Substitutions in a minibinder against a clostridial sigma-70 region 2 protein

The target was an RNA polymerase sigma-70 region 2 domain-containing protein from Clostridia.

Target sequence: MTGAEYNSLLQKTSGKAHEMLFDEYYSYVRAIAFNRLHFFTNEDIEECISDIFAEVFFSLNDGNATGELKGYIGTIAKRKCIDCYRRLSRNADSSFSIDEENAPEISSGEDPAAESERSELRRILMECIKELGTPDSIIMIQKFYYNKNSQQISRLLSMKPSAVRMRCKRAADKLKEALAVRGIKEDAL

Starting binder sequence: MSKQIKKLSPKDKKIFKKAEKRYKRYARLLKKLRKRGSPAAKSIAGILEFQLFQMRLFLYLATR

Here is the predicted structure of the unmutated complex.
Amino acid sequence: MTGAEYNSLLQKTSGKAHEMLFDEYYSYVRAIAFNRLHFFTNEDIEECISDIFAEVFFSLNDGNATGELKGYIGTIAKRKCIDCYRRLSRNADSSFSIDEENAPEISSGEDPAAESERSELRRILMECIKELGTPDSIIMIQKFYYNKNSQQISRLLSMKPSAVRMRCKRAADKLKEALAVRGIKEDAL
Amino acid sequence: MSKQIKKLSPKDKKIFKKAEKRYKRYARLLKKLRKRGSPAAKSIAGILEFQLFQMRLFLYLATR
Repeated sequence: MTGAEYNSLLQKTSGKAHEMLFDEYYSYVRAIAFNRLHFFTNEDIEECISDIFAEVFFSLNDGNATGELKGYIGTIAKRKCIDCYRRLSRNADSSFSIDEENAPEISSGEDPAAESERSELRRILMECIKELGTPDSIIMIQKFYYNKNSQQISRLLSMKPSAVRMRCKRAADKLKEALAVRGIKEDAL
Repeated sequence: MSKQIKKLSPKDKKIFKKAEKRYKRYARLLKKLRKRGSPAAKSIAGILEFQLFQMRLFLYLATR
């Protein structure tokens, strides 16, 4: 995705623009971060990855992206890794020096068709859930979006936990059939 | 989540094992992003929340 393409998408649908950029460059950014910060925990490195994307989205928020985004993102990633290294080193008792190495080049193989399919999948999924109606649509959202168990949902909806579980099973079967009618199967992940 | 994947056909097991690795990675990132609270972190968190929703739901559907 070019800078001009990103700017156009950002003006129309900022959430989609962020999602497409994140999905396209996540593996590339991750490779840079792990290559430069391998002495730190995976949790610390994942936080650095989050910081990189936060800066990328912030720096491009005004529609000022130009040219090739991979090089720009790589520059931000390398600078943020330096900042992350300094911060993590102050909080650690490590005396080891970390040699700077070039990030391995990772071909992400970005696929605009795959992103279009994910966006369409999201739309169809939300339509099918909405068509279930209350209370079943609420049960599906509470269980799978908010990760609530049947007891938590039962208190929310003033029904027995067994009724929540029964309705969840029926609603899931209906949803599976509705998605299948649209040509969508569980392997679309 | 791993036990549900073991109930699947061999083809589906490969797909959902790959998705489980993504799920764990995205769940960790979401936890960190919620602590930061910046506008960009909130945007990324929203993306991850919906992807985690899809992964949880589709695994459930596949094991039905």

All structures and binding effects described here were predicted by computation, and none was measured.

1. The mutant with I15K and Y60W scored far below the starting design, which remained the current lead. Binder I15, in helix 2, had rested against target D187, and binder Y60, in helix 3, against target F144, C168 and A172. The mutant could not be placed reliably on the target. The larger tryptophan may have fitted poorly where tyrosine sat, but its effect was not separated from that of I15K.

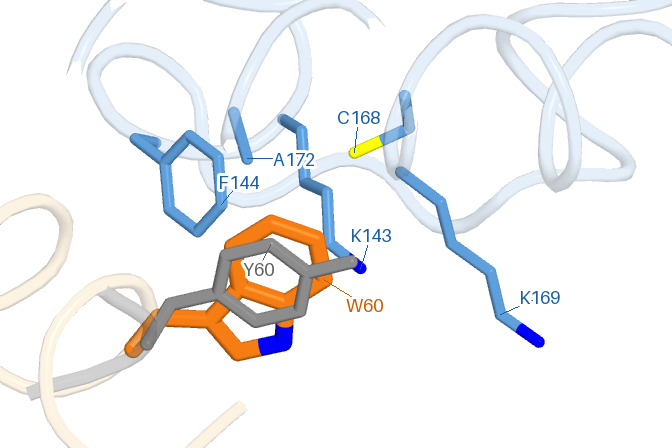
Y60W is shown near target F144, C168 and A172, with the old side chain gray, the new one orange and target residues blue. The close-ups each come from a single predicted structure, whose polar contacts are dashed; a bond that most other predictions lack is treated as absent in the text.

2. I15R with L61Y scored about level with the current lead and was not kept. The arginine only grazed target D187. In helix 3, the tyrosine hydrogen-bonded to the backbone of target A172 and K176, both neighbors of the old leucine, and reached target L189. The pose shifted, and binder F58 gained target D187 but lost L125 and I184, so gains and losses may have cancelled.

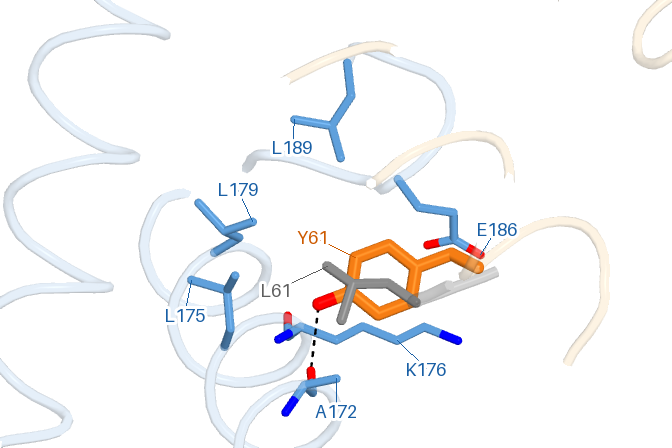
L61Y is shown with target A172, K176, E186 and L189.

3. Combining I15K, K17I and E49K gave a mutant that scored below the current lead. Binder E49, in helix 3, had hydrogen-bonded to target Y145, whereas lysine simply lay against it. Binder K15 made little contact, and position 17 had no stable partner in either form. In the shifted pose, binder F16 lost target L189 and binder L61 lost target E186, small losses that may have added up.

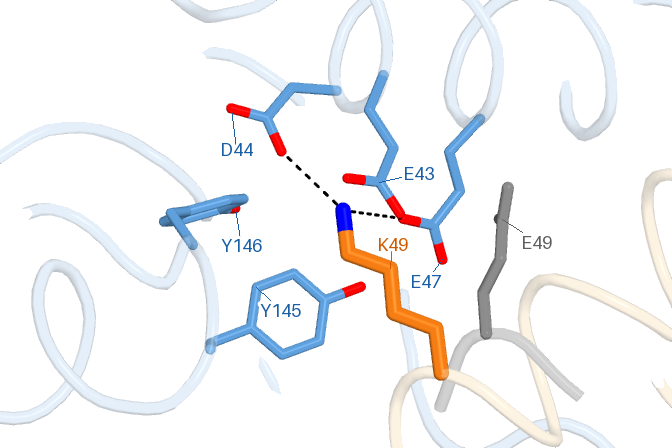
E49K is shown with target E43, D44, E47, Y145 and Y146.

4. S43N and Y60S, both in helix 3, scored far below the current lead. Binder S43 had only brushed target H18, and the mutant had no dependable pose. Serine could not cover the surface that the tyrosine ring had covered on target F144, C168 and A172, making Y60S the likelier cause, though it was not tested alone.

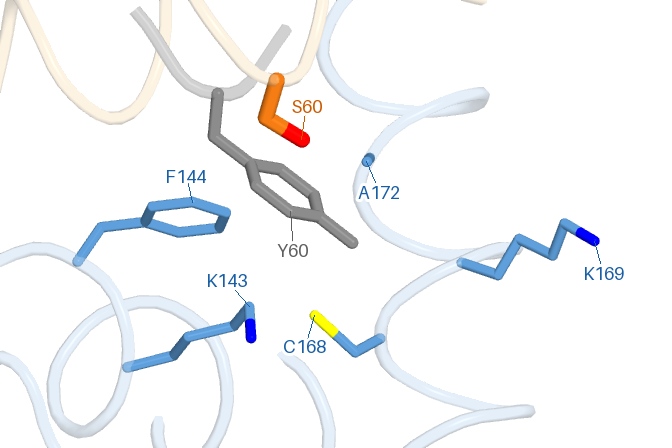
Y60S is shown beside target F144, C168 and A172.

5. With L29K, I47N and F50E, the mutant scored far below the current lead. Its placement was uncertain. Binder L29 had touched target S50, binder I47 had lacked a stable partner, and binder F50 had lain against target R122 and M126. Glutamate could in principle pair with that arginine, but would poorly replace a ring against methionine. Losing three nonpolar side chains may also have unsettled the binder's helices.

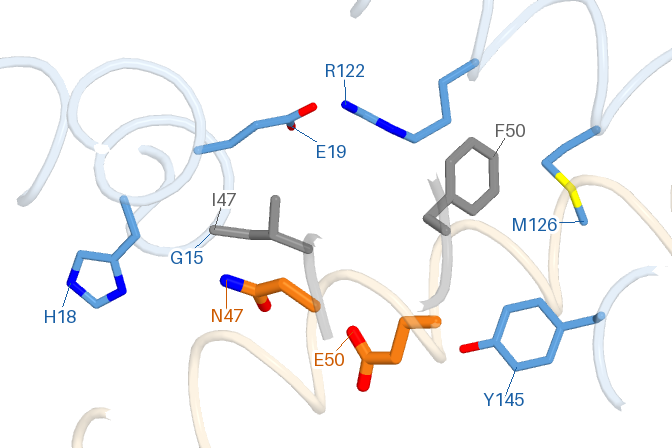
F50E and I47N are shown with target H18, E19, R122 and M126.

6. The helix 3 substitutions G46S, Q54E and A62L scored below the current lead. Binder E54 formed a salt bridge with target R122, binder L62 kept alanine's contact with target E186, and position 46 still had no stable partner. However, binder F16, F58 and L61 lost target L189, L125 and E186, respectively, and binder R22 came near the like charge of target R118. These costs may have outweighed the new salt bridge.

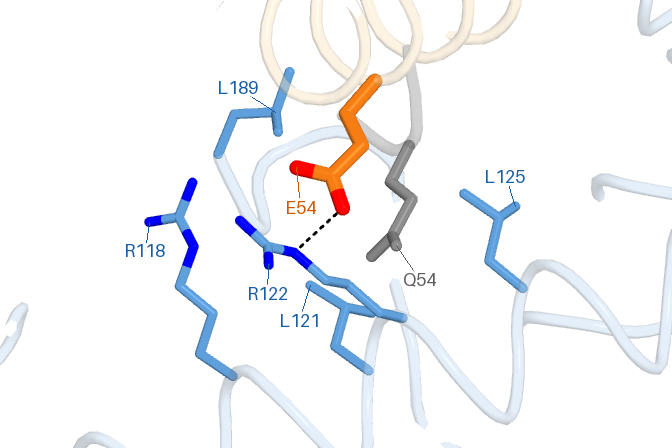
Q54E is shown among target R118, L121, R122 and L125.

7. D12S and L30A, both in helix 2, scored above the current lead and were carried forward. Neither original residue had made a lasting target contact. Binder S12 now hydrogen-bonded to target E186, while binder A30 still had no partner. As the pose shifted, target E186 met binder I15 and left binder L61 and A62, and binder F58 lost target L125. Removing a negative charge near this acidic target loop plausibly helped, although L30A could have contributed by changing how the binder's helices packed.

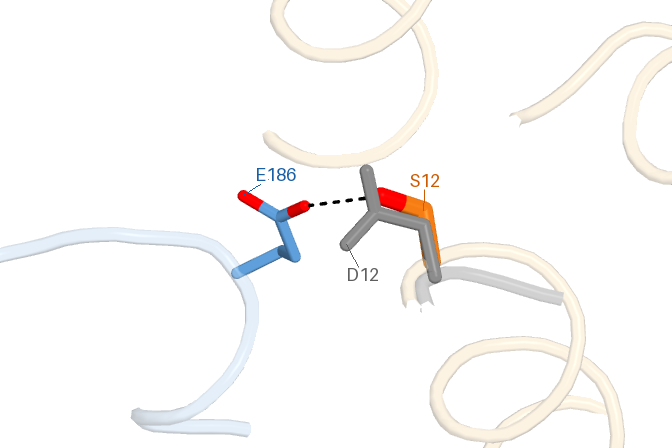
D12S is shown with target E186.

8. The mutant carrying F53Y, L57Y and A62T scored far below the new current lead. No reliable complex emerged. Binder F53 had nestled among target L125, I129, I141, F144 and Y145, and binder L57 against target L125, F144 and L175. Binder A62 had scarcely reached target K176. This largely nonpolar patch probably had little room for extra bulk or buried hydroxyl groups, though neither tyrosine was tested separately.

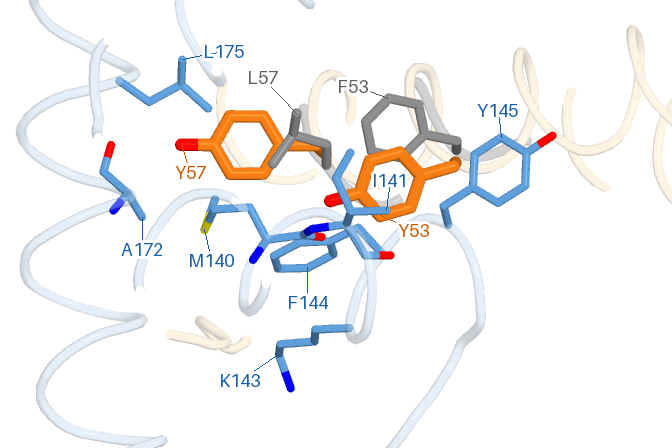
F53Y and L57Y are shown with target I141, F144, Y145 and L175.

9. R22S, R56D and Y60S together scored far below the current lead, leaving the pose unresolved. Binder R56, in helix 3, had hydrogen-bonded to target N147 and to the backbone of target F144 and Y145. Aspartate is much shorter and cannot donate such bonds. The mutant also lost the binder's Y60 ring, so either helix 3 change could have explained the drop. Binder R22 had made only glancing contact with target L189.

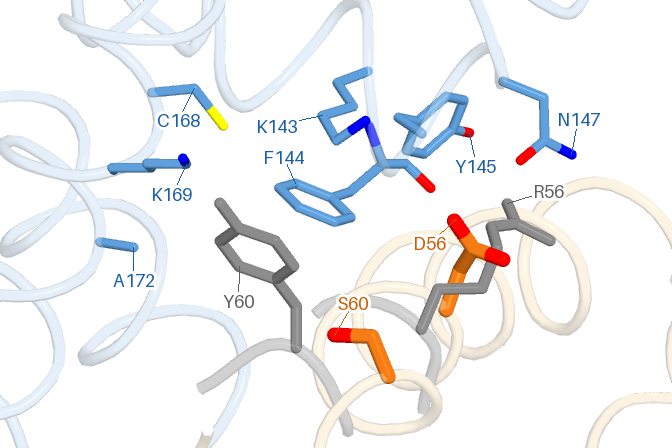
R56D and Y60S are shown with target F144, Y145, N147, C168 and A172.

10. Pairing K42W with R56L produced a mutant that scored far below the current lead. It could not be positioned with confidence. Binder K42 had held no stable target contact, which pointed toward R56L without excluding harm from the bulky tryptophan. Leucine might still have lain against target F144, but its side chain could not replace arginine's hydrogen bonds.

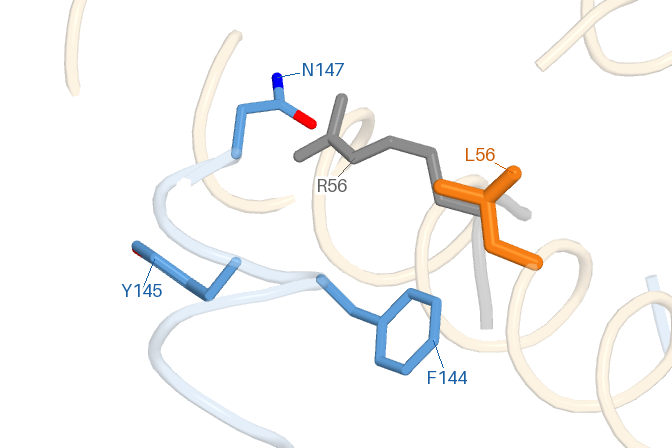
R56L is shown beside target F144, Y145 and N147.

11. R34H, F53L and Q54N scored far below the current lead and gave no trustworthy pose. Binder R34 had lacked a stable partner, and binder Q54 had only skimmed target L121, L125 and L189. F53L was therefore the main suspect. Leucine is nonpolar too, but may have been too small or the wrong shape for the space by target I141, F144 and Y145.

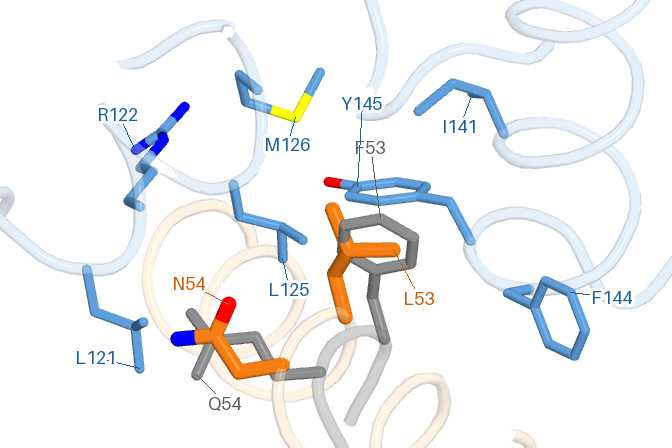
F53L and Q54N are shown with target L121, L125, I141, F144 and Y145.

12. The mutant with I15K, L48I and E49K scored above the current lead and replaced it. Binder K15 gave up isoleucine's packing against target E186 and D187, binder K49 settled against target Y145, and position 48 had no stable target contact before or after. The pose shifted, bringing binder R22 into salt bridges with target E19 and D23 and binder A19 against target L189. Losses included the hydrogen bond from binder S12 to target E186. The new salt bridges may have driven the gain. Since I15K and E49K had also appeared in mutant 3, the different outcome presumably arose from L48I, the absence of K17I, or the D12S and L30A background.

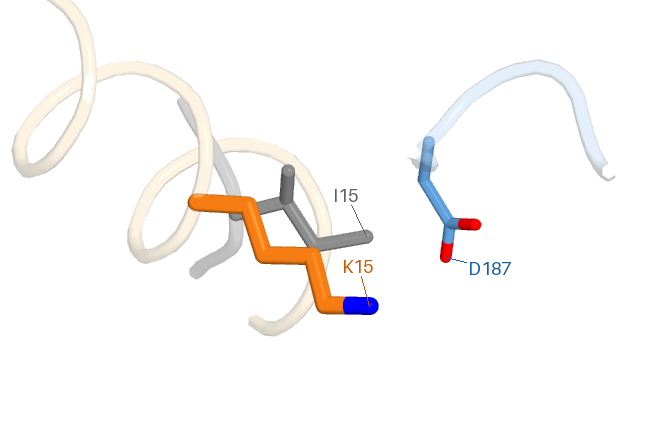
I15K is shown with target D187.

13. With R22Q, K32H and Q54Y, the mutant scored below the new current lead. In helix 2, binder R22's salt bridges to target E19 and D23 gave way to a hydrogen bond to D23. Likewise, binder K32's bridges to target E47 and D51 became a hydrogen bond to E47. Binder Y54 gained contact with target R122 and L125, and binder K31 and R36 took up bridges to target E47 and D51. These gains apparently did not make up for removing two positive charges facing acidic residues, though the tyrosine may have had its own cost.

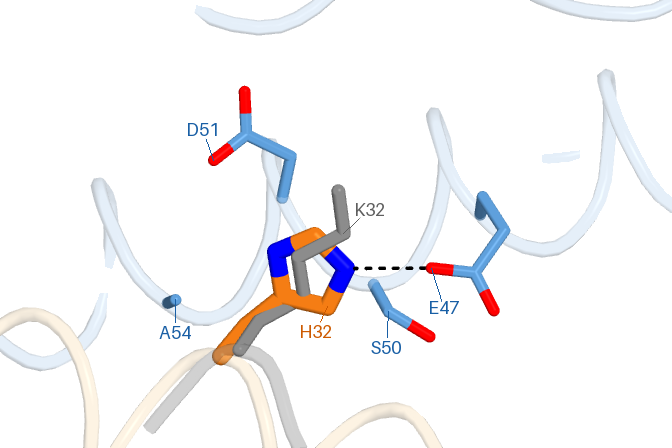
K32H is shown with target E47, S50, D51 and A54.

14. L29M, F58A and A62F scored far below the current lead. Binder L29 had by now been seated against target F22, F53 and F57, and methionine held none of them. Binder F58 had spanned target L125, L179, I184, E186 and L189, of which alanine kept only L189. The new binder F62 reached target K176, K185, E186 and L189, but this seemed a poor exchange for nonpolar packing lost on both helices.

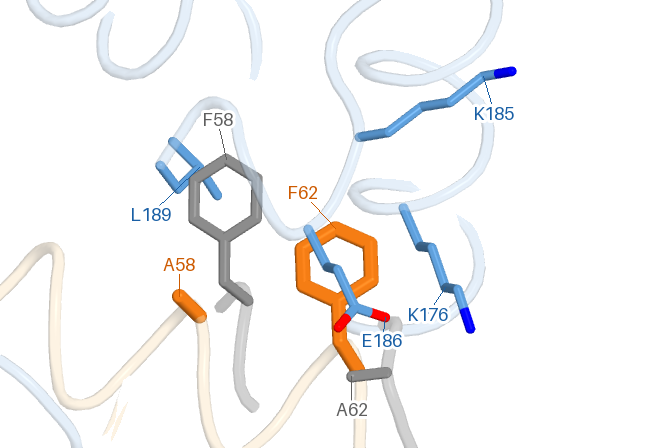
F58A and A62F are shown with target K176, K185, E186 and L189.

15. The combination of L33I, A40M and L61N scored far below the current lead. Its bound arrangement was unclear. Binder L33 had touched target A54 and F57, binder A40 had sat against target H18 and F57, and binder L61 had rested on target A172. Methionine may have crowded a site suited to alanine. Isoleucine's different branching, or asparagine's polarity and weak helix preference, could also have contributed.

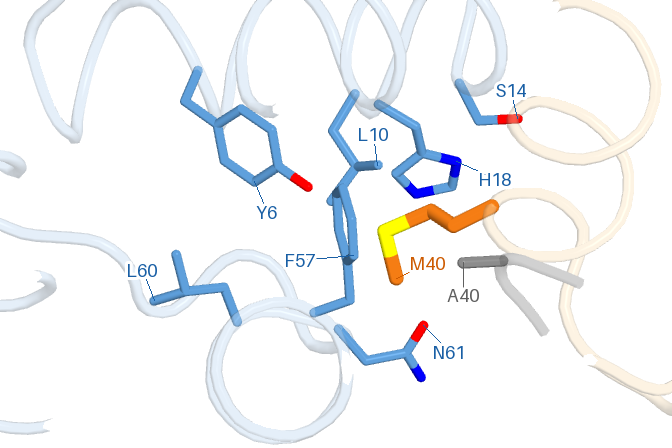
A40M is shown among target H18, F57, L60 and N61.

16. Replacing three helix 2 arginines through R22W, R25L and R28N gave a mutant that scored far below the current lead. Binder W22 lay against target F22, D23 and Y26, and binder L25 kept target F22 and Y26 while adding I49 and S50. However, the salt bridges from binder R22 to target E19 and D23 disappeared, as did the one from binder R28 to target E46. Binder Y26 also lost its hydrogen bond to target D23. Added nonpolar contact appeared unable to replace charge pairing on this acidic face.

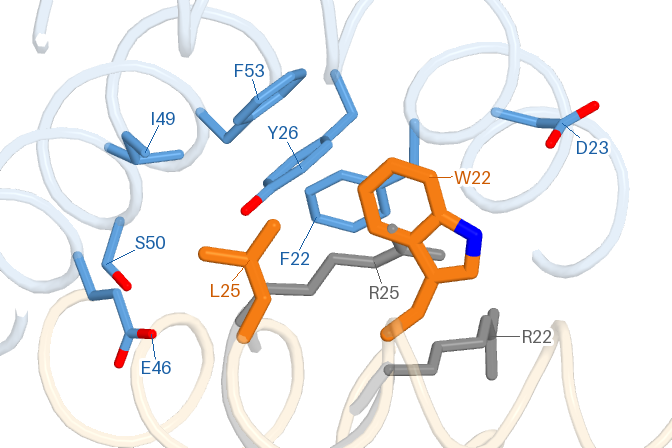
R25L and R22W are shown with target F22, D23, Y26, I49 and S50.

17. Y26I, F50Y and Q54L scored far below the current lead, and no convincing pose was found. Binder Y26 had both leaned on target F22 and hydrogen-bonded to target D23, a double role that isoleucine could not fill. F50Y added a hydroxyl to the ring beside target R122 and M126, while Q54L changed a residue with only marginal contact. The contacts did not establish which substitution mattered most.

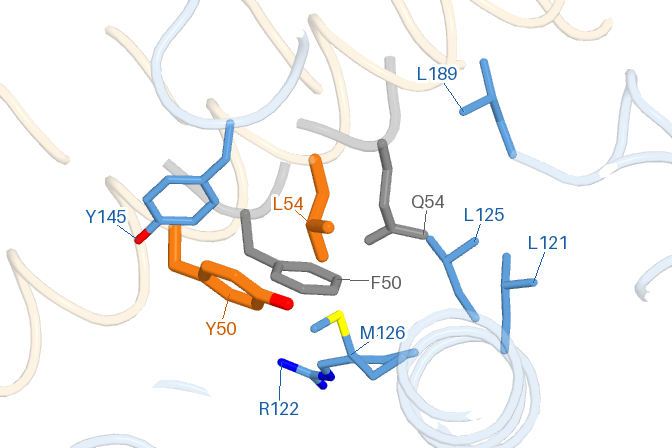
F50Y and Q54L are shown with target L121, R122, L125 and M126.

18. The mutant bearing L29N and A40S scored far below the current lead. Its position on the target was not reliably defined. Binder L29 had rested on target F22, F53 and F57, and binder A40 on target H18 and F57. Both substitutions introduced polar groups facing this aromatic surface, where they would probably have shed water without finding enough hydrogen-bond partners.

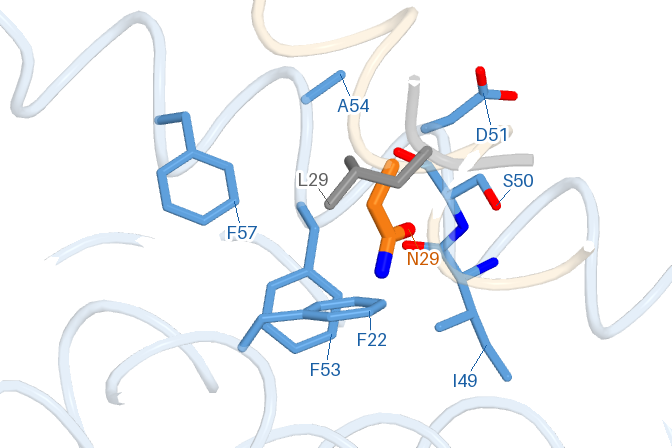
L29N is shown with target F22, F53, A54 and F57.

The best design overall was mutant 12, which carried D12S, I15K, L30A, L48I and E49K. It scored far above the starting design, and its interface was predicted with confidence.

Final binder sequence: MSKQIKKLSPKSKKKFKKAEKRYKRYARLAKKLRKRGSPAAKSIAGIIKFQLFQMRLFLYLATR

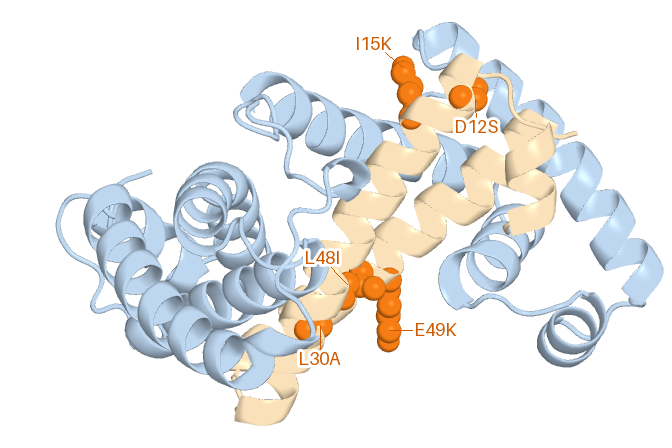
The whole final complex is shown with the target pale blue, the binder pale orange and the side chains that differ from the start as orange spheres.

The predictions favored a binder that engaged the target with two helices. On helix 3, they favored large nonpolar side chains at binder F50, F53, L57 and F58, covering the target surface around L125, M126, I141, F144, L175 and L179. Beside these, they favored tyrosine at binder position 60 and arginine, a long hydrogen-bond donor, at 56 to reach the backbone of target F144 and Y145. Binder position 61 accommodated leucine or tyrosine.

On helix 2, the predictions favored positive charges at binder R22, R28 and K32, facing target E19, D23, E46, E47 and D51. Binder Y26, L29 and L33, joined by the small A40 of helix 3, covered the aromatic patch around target F22, F53 and F57. The substitutions that were kept lay at the margins of the interface or outside it, came in groups and accompanied shifts in pose, so their predicted benefit may depend on context.

Although no substitution was tested alone, the predictions argued against removing those helix 2 charges, replacing binder R56, shrinking or enlarging the helix 3 aromatic residues, and placing polar groups against either nonpolar patch. New contacts elsewhere did not make up for such losses.